# Varying a nanobody against a CBS domain-containing protein

The target was a CBS domain-containing protein from Gammaproteobacteria: MQVKEVMTKQPEYLNDDVTIREVANAMRDNGTGFEPLTDGTKVTGVITDRDIAVRAVAEGKSPDDKASSVATGKVLYTFEDESIDDVIQNMANEQVQRLLVLNNAEDKDLVGIVTLGDIADHCKDDELAKKVVSAARHYH

The starting nanobody, numbered sequentially rather than by an antibody scheme: QLQLVESGGGLVQAGGSMRLSCAASGTIYYLVVGWHRQAPGKQRELVAKIVPSRTDYDDSVKGRFTISRDNTKNTVYLQMNSLKVEDTAVYYCAAKDVFDDEWAYWGQGTQVTVSS

The two are predicted to dock like this:
Amino acid sequence: MQVKEVMTKQPEYLNDDVTIREVANAMRDNGTGFEPLTDGTKVTGVITDRDIAVRAVAEGKSPDDKASSVATGKVLYTFEDESIDDVIQNMANEQVQRLLVLNNAEDKDLVGIVTLGDIADHCKDDELAKKVVSAARHYH
Amino acid sequence: QLQLVESGGGLVQAGGSMRLSCAASGTIYYLVVGWHRQAPGKQRELVAKIVPSRTDYDDSVKGRFTISRDNTKNTVYLQMNSLKVEDTAVYYCAAKDVFDDEWAYWGQGTQVTVSS
Repeated sequence: MQVKEVMTKQPEYLNDDVTIREVANAMRDNGTGFEPLTDGTKVTGVITDRDIAVRAVAEGKSPDDKASSVATGKVLYTFEDESIDDVIQNMANEQVQRLLVLNNAEDKDLVGIVTLGDIADHCKDDELAKKVVSAARHYH
Repeated sequence: QLQLVESGGGLVQAGGSMRLSCAASGTIYYLVVGWHRQAPGKQRELVAKIVPSRTDYDDSVKGRFTISRDNTKNTVYLQMNSLKVEDTAVYYCAAKDVFDDEWAYWGQGTQVTVSS
């Protein structure tokens, strides 16, 4: 089973020149805590609601400051043709439940988002379910 | 700081085989990992690279070299078969994020010498 079979396609994303306010508005309007930042279709960063709280609000930044100034430098990702078993292992190792999905390493086009919940929704047997539970337990 | 340590180099006769290992001090699953080589008097060149489920090779080594990884050991391998004298070089393991243009992490290198 490949990532592209379980991922959310047509993910929401924002141009990487947006402000912190614009990201916060998008999070509110979309009901998300996570926004990919892009230049065209290519991912340049990710900003989370935690980034806003910890790196913007706590440090006294203006909502009109660039979101890219508070985004984490580390983008957590996988590829659309990767196996779900590898993705579960990646989520456990990185202690995350969500990854960006890229088409390939050369183009880096954002083609989806995959969550541990997406994988759980496609669980058909006990062995896969055990792997999903194990990955969730490493989450803080 | 991710640290990379190469091993497995040495002397081998032409036509022989050798396997290099690159042990990482942390997770490398999401990184581009590459083997580079530098022969005496030559520029360093990328020989092979690996990301999840994809490999790419320089034309000079296609069909003879295989890059692979073991994520549970945070280790990348280079299996070198049908070695030629022109494969003699110092081999370096390097890594970078897929979003970076520059290789950020380098090992110290391991010498491979192919004798006729």

All structures and effects described here came from computational prediction, and none was measured.

## The aromatic residues of CDR1 and CDR3

The first trial was Tyr30Asp, in the binder's CDR1 loop. The tyrosine lay against target Tyr77 and Glu94 and made a backbone hydrogen bond to Tyr77. The substitution was predicted to destabilize the complex, so the starting design remained the incumbent, the best so far. The aspartate could not be placed reliably, but a short acid was probably a poor replacement for a ring, especially beside a glutamate.

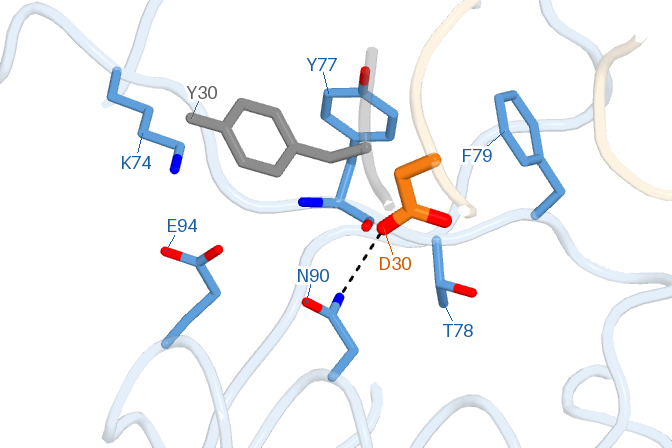
Tyr30Asp, with the old side chain in gray, the new one in orange, and target residues including Tyr77 and Glu94 in blue. Dashes in these pictures mark polar contacts in a single prediction; the description keeps to bonds found in a majority of the models.

Phe99Asn changed a CDR3 residue that rested on target Val43, Val75, Tyr77 and Lys108. It was expected to hurt and was dropped. The asparagine's modelled position was uncertain, though a small polar amide seems ill suited to covering two valines and an aromatic ring.

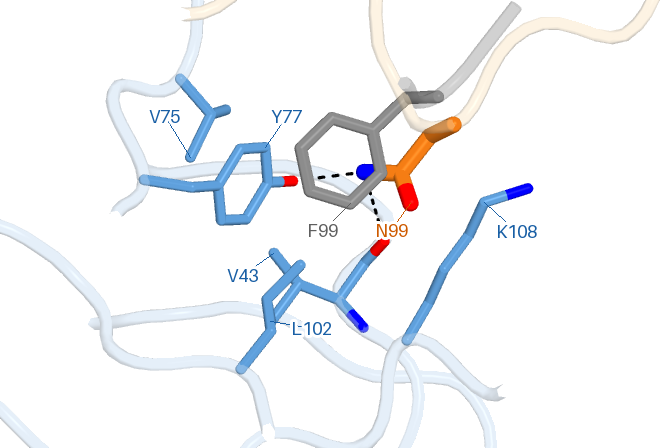
Phe99Asn among target Val43, Val75, Tyr77, Leu102 and Lys108.

## CDR2 and the surface around target Phe79

Arg54Lys exchanged one positive side chain for another where the binder leaned on target Asn104. It was predicted to boost binding, and this variant became the incumbent. The lysine only grazed target Glu106, so its contacts did not explain the gain.

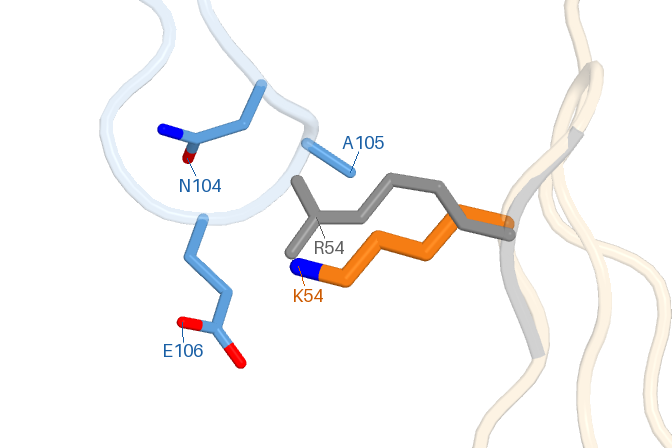
Arg54Lys near target Asn104, Ala105 and Glu106.

Pro52Glu replaced a proline that sat against target Phe79 and Glu82. The change was predicted to be harmless, and the incumbent stayed. The glutamate touched target Thr78 and Phe79 and hydrogen-bonded to Thr78, but brought its charge close to Glu82. Binder Lys54 gained salt bridges to target Asp81 and Glu82, while binder Val51, Val98 and Phe99 lost contacts. The gains and losses may have cancelled.

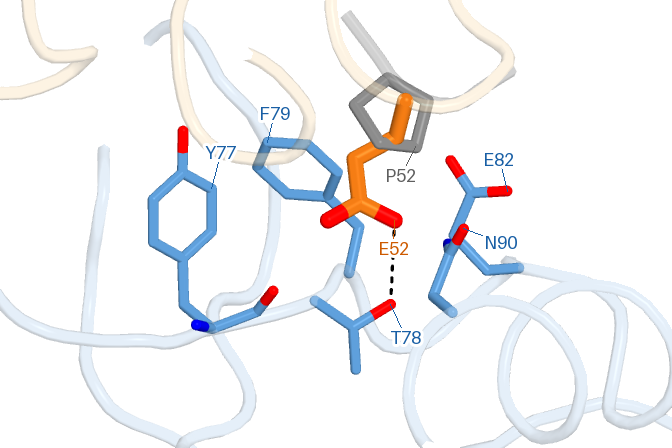
Pro52Glu beside target Thr78, Phe79 and Glu82.

Pro52Leu replaced the same proline with a branched hydrocarbon. It was predicted to stabilize the complex and was carried forward. The binder shifted, and the leucine lay along target Tyr77, Thr78 and Phe79 while still touching Glu82. Binder Val51 reached target Tyr77, and binder Lys54 met Phe79 and formed a salt bridge with Asp81, although some other contacts were lost. Leucine probably helped by covering more of the strand without adding a charge.

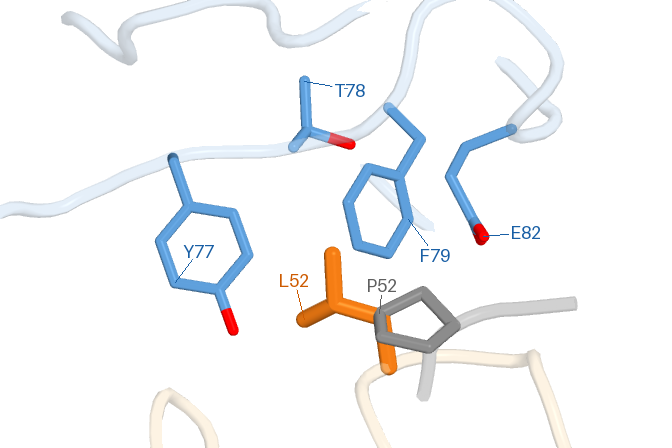
Pro52Leu with target Tyr77, Thr78, Phe79 and Glu82.

Next door, Ser53Tyr enlarged a residue that hydrogen-bonded to target Glu82. It was predicted to diminish binding, so the serine stayed. The tyrosine touched target Phe79 and Glu82 and hydrogen-bonded to Asp81, but Glu82 lost both its bond to the serine and a salt bridge with binder Lys54. Those polar interactions were apparently worth more than the added surface.

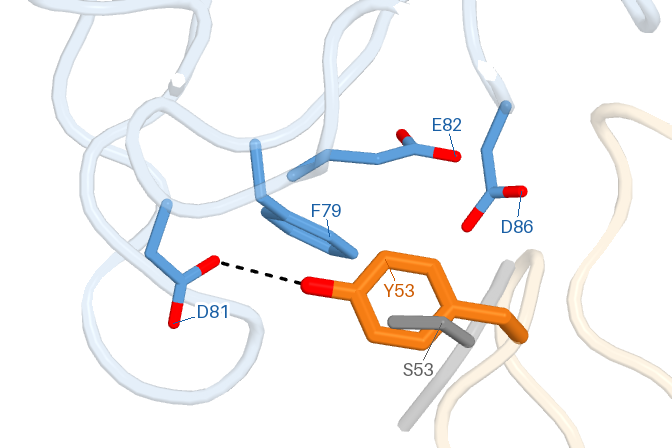
Ser53Tyr near target Phe79, Asp81 and Glu82.

## Around target Tyr77

In CDR3, Val98Pro altered a residue in contact with target Tyr77 and Lys108. It was expected to make little difference and was not kept. Proline touched only Tyr77, which suggests that the valine's contact with Lys108 contributed little.

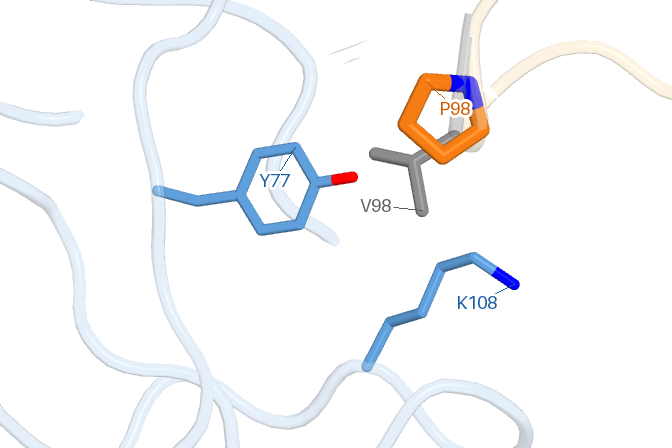
Val98Pro beside target Tyr77 and Lys108.

The next trial paired Tyr30Trp with Val98Leu. In the incumbent, the tyrosine lay against target Leu76, Tyr77, Glu94 and Leu99, and the valine against Tyr77 and Lys108. Together the substitutions were predicted to be helpful, and both were adopted. Tryptophan kept the tyrosine's contacts, including the backbone hydrogen bond, and added target Val96, while leucine added target Phe79 and Ala105. Burying more nonpolar surface was the likely benefit, but neither substitution could be credited alone.

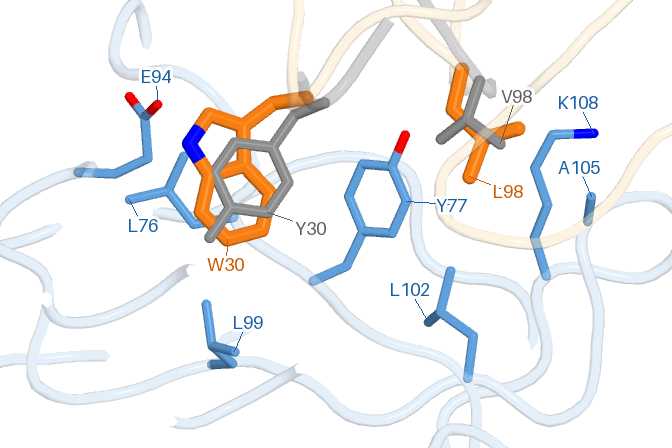
Tyr30Trp and Val98Leu with target Leu76, Tyr77, Glu94, Leu99, Ala105 and Lys108.

## The polar contacts at target Glu82 and Glu94

Thr27Asn and Ser53Arg were tried together. The threonine hydrogen-bonded to target Glu94, and the serine to target Glu82. The pair was predicted to be harmful and was discarded. Asparagine preserved the bond to Glu94, whereas arginine left Glu82 for a salt bridge with target Asp86. Losing the serine's bond was a plausible cause, though the trial did not separate the two changes.

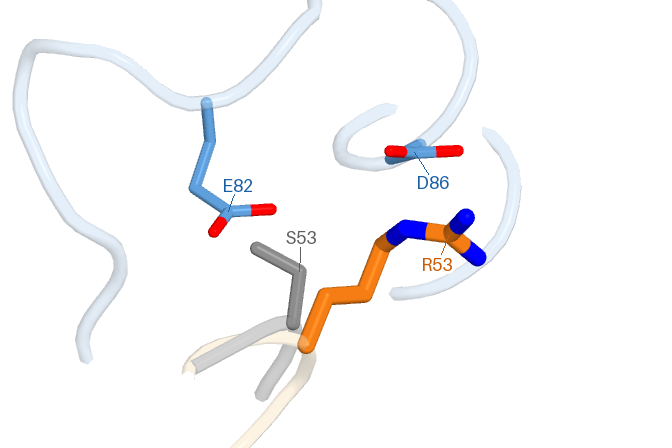
Ser53Arg near target Glu82 and Asp86.

Ser53Phe put a plain ring in place of the hydroxyl that bonded to target Glu82. The complex was predicted to be destabilized, and the incumbent stood. Phenylalanine lay against target Glu82 and Asp86 with no polar group to offer them, and binder Lys54 lost its salt bridge to Glu82. As with tyrosine, bulk here seemed to disrupt a useful polar arrangement.

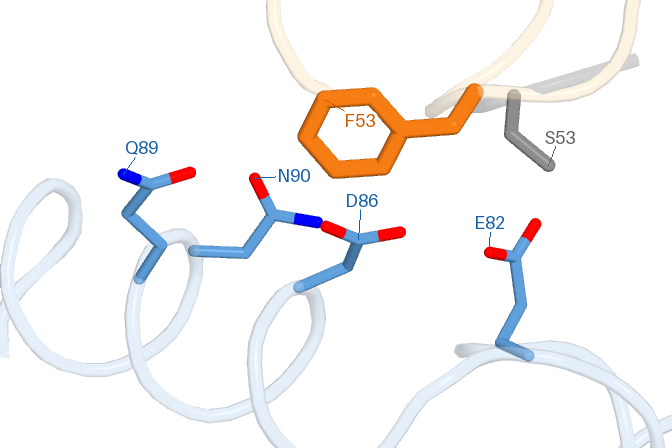
Ser53Phe with target Glu82, Asp86, Gln89 and Asn90.

In CDR1, Tyr29Thr shortened a side chain that touched Asn90 and Glu94 on a target helix and hydrogen-bonded to Asn90. The substitution was expected to help and joined the incumbent. Threonine still touched both residues, but its hydrogen bond went to Glu94. A compact hydroxyl paired with a carboxylate may have suited this spot better than the long phenol.

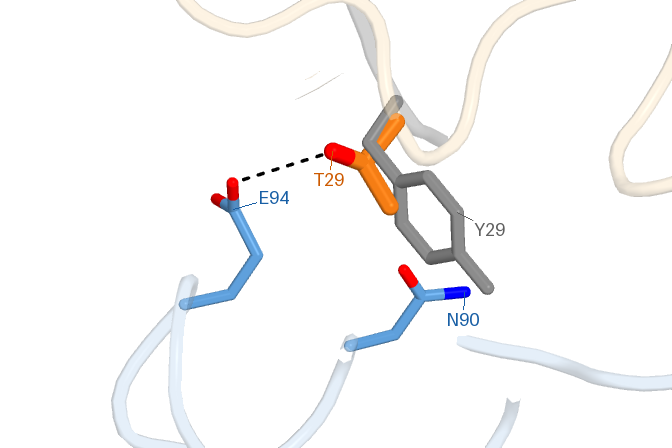
Tyr29Thr beside target Asn90 and Glu94.

## The patch at target Val43 and Val75, and the interface rim

Lys54His came paired with Phe99Val. The lysine rested on target Phe79 and formed salt bridges with Asp81 and Glu82, while the phenylalanine covered target Val43, Val75, Tyr77, Leu102 and Lys108. The combination was predicted to be harmless but did not displace the incumbent. Histidine stayed on Phe79 and hydrogen-bonded to Asp81, and valine touched target Val43, Thr44 and Val75. Unless one change offset the other, neither the salt bridges nor a ring at binder position 99 seemed essential.

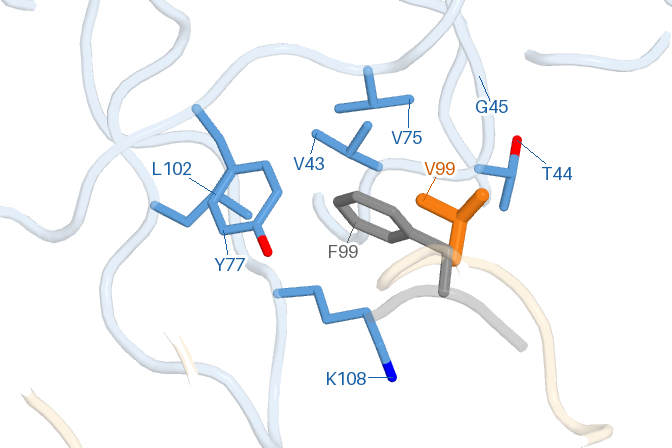
Phe99Val with target Val43, Thr44, Val75, Tyr77, Leu102 and Lys108.

Phe99Tyr added a hydroxyl to the ring covering that same patch. Predicted binding was about unchanged, and phenylalanine was retained. Tyrosine held on to target Val43, Val75 and Lys108 but lost Tyr77 and Leu102. Every tolerated residue here touched the two target valines, so nonpolar cover for them may be what mattered.

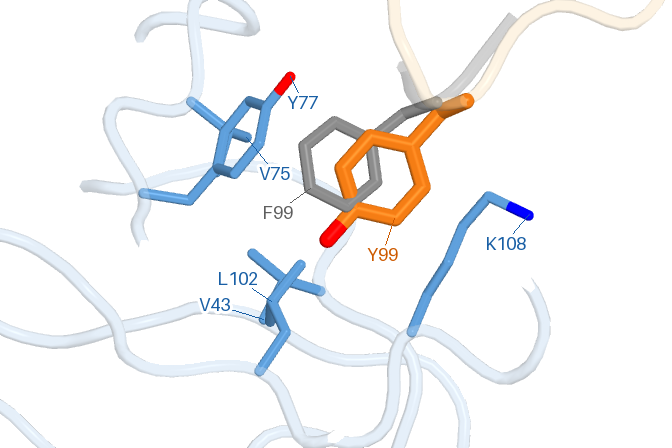
Phe99Tyr among target Val43, Val75, Tyr77, Leu102 and Lys108.

Leu31Trp enlarged a CDR1 residue that only brushed target Tyr77. It was expected neither to help nor to hurt, and was set aside. The new ring lay against target Lys74, which also gained a backbone hydrogen bond with binder Trp30 and a salt bridge with binder Asp97. Why these additions brought no benefit was not apparent from the contacts.

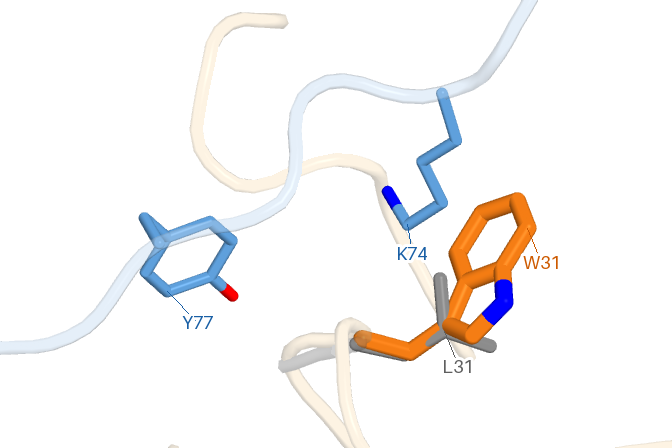
Leu31Trp near target Lys74 and Tyr77.

Another trial combined Lys54Asp with Leu98Trp. The lysine bridged to target Asp81 and Glu82, and the leucine sat among target Tyr77, Phe79, Ala105 and Lys108. The pair was predicted to diminish binding sharply and was rejected. Aspartate still touched Phe79 but could not pair with the target's acids. Tryptophan spread onto target Val43, Val75 and Leu102, the patch used by binder Phe99, which lost contact with Tyr77 and Leu102. Charge repulsion, crowding within CDR3 or both could have been responsible.

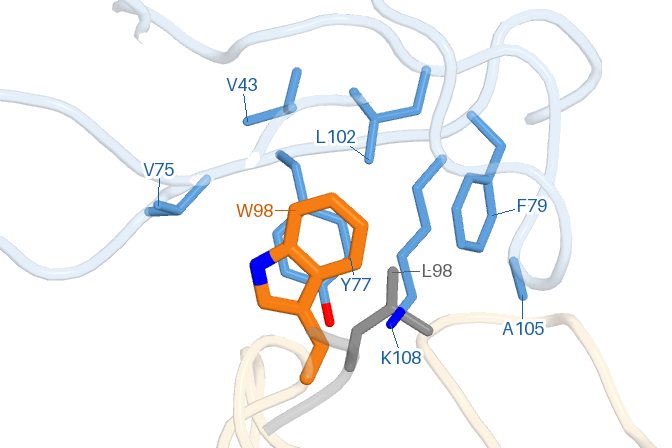
Leu98Trp with target Val43, Val75, Tyr77, Phe79, Leu102 and Lys108.

## CDR1 and CDR2 along the target's strand and helix

Leu31Ile reshaped the side chain that skimmed target Tyr77. It was predicted to be harmless, and the incumbent was unchanged. Isoleucine made equally slight contact, consistent with a position that contributed little.

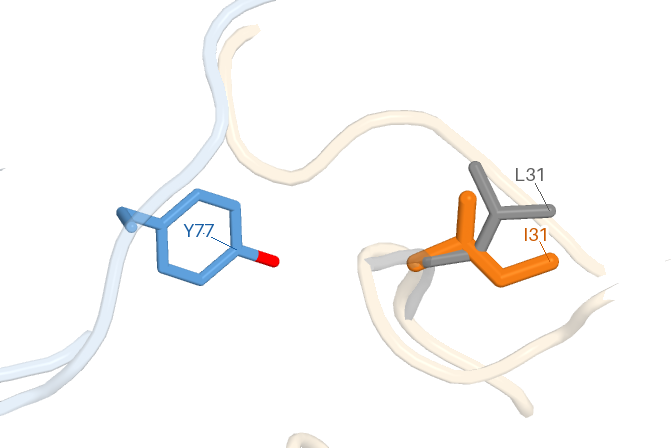
Leu31Ile beside target Tyr77.

Trp30Leu removed a ring system that spanned target Leu76, Tyr77, Asn90, Glu94, Val96 and Leu99. The complex was predicted to be about as stable as before, and tryptophan stayed. Leucine retained Leu76, Tyr77, Glu94 and the backbone hydrogen bond to Tyr77, while binder Thr29 switched its hydrogen bond from target Glu94 to Asn93. A medium-sized hydrophobic residue was apparently enough at this position.

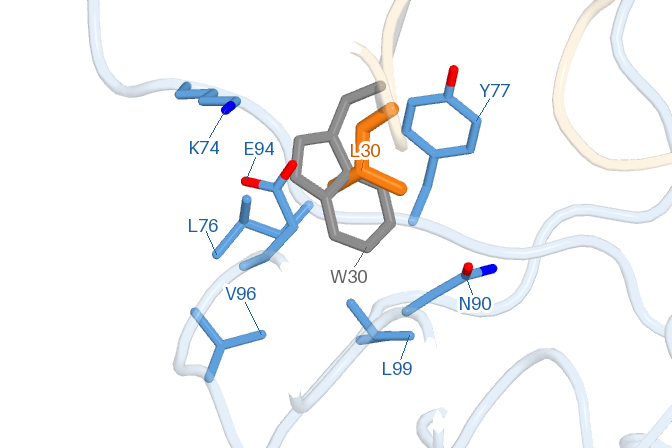
Trp30Leu among target Leu76, Tyr77, Asn90, Glu94, Val96 and Leu99.

Thr29Tyr restored the starting residue in CDR1 and was tried with Leu52Val. The threonine hydrogen-bonded to target Glu94, and the leucine touched target Tyr77, Thr78, Phe79 and Glu82. The two were expected to hurt, and neither was kept. Tyrosine bonded to target Asn90 and gave up Glu94, valine fell short of Thr78, and binder Ser53 lost a backbone hydrogen bond to target Glu82. The result agreed with the earlier preference for threonine, leaving the valine's share unknown.

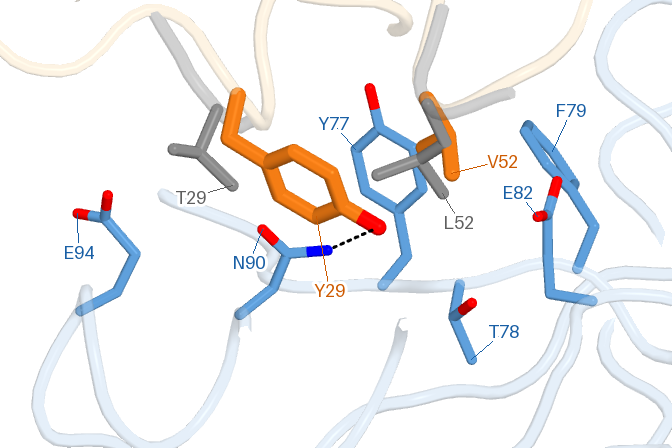
Leu52Val and Thr29Tyr with target Tyr77, Thr78, Phe79, Glu82, Asn90 and Glu94.

## The whole interface

The best design carried Tyr29Thr, Tyr30Trp, Pro52Leu, Arg54Lys and Val98Leu. It was predicted to form a far more stable complex than the starting nanobody, and its interface was modelled with confidence.

Its sequence: QLQLVESGGGLVQAGGSMRLSCAASGTITWLVVGWHRQAPGKQRELVAKIVLSKTDYDDSVKGRFTISRDNTKNTVYLQMNSLKVEDTAVYYCAAKDLFDDEWAYWGQGTQVTVSS

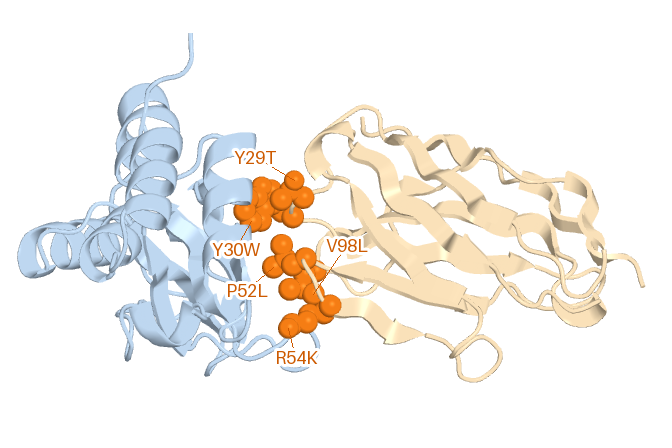
The final complex, with the target in pale blue, the binder in pale orange and the side chains that differ from the start as orange spheres.

The predictions favored a binder that covers the target strand around Tyr77 and Phe79 with hydrophobic side chains from all three CDR loops. In the best design these were Trp30, Val51, Leu52, Leu98 and Phe99. Nonpolar character seemed to matter more than aromaticity: binder position 30 accepted leucine, and position 99 accepted tyrosine or, in a paired change, valine. Binder position 31 was indifferent to the residues tried.

Around that core, the predictions favored polar partners for the target's acids. Binder Thr27 and Thr29 hydrogen-bonded to target Glu94, a small Ser53 bonded to target Glu82, and binder Lys54 paired with target Asp81 and Glu82. They disfavored aspartate at binder position 30, asparagine at 99, tyrosine in place of threonine at 29 and bulky residues at 53. The largest predicted penalty came from combining an acid at position 54 with tryptophan at 98.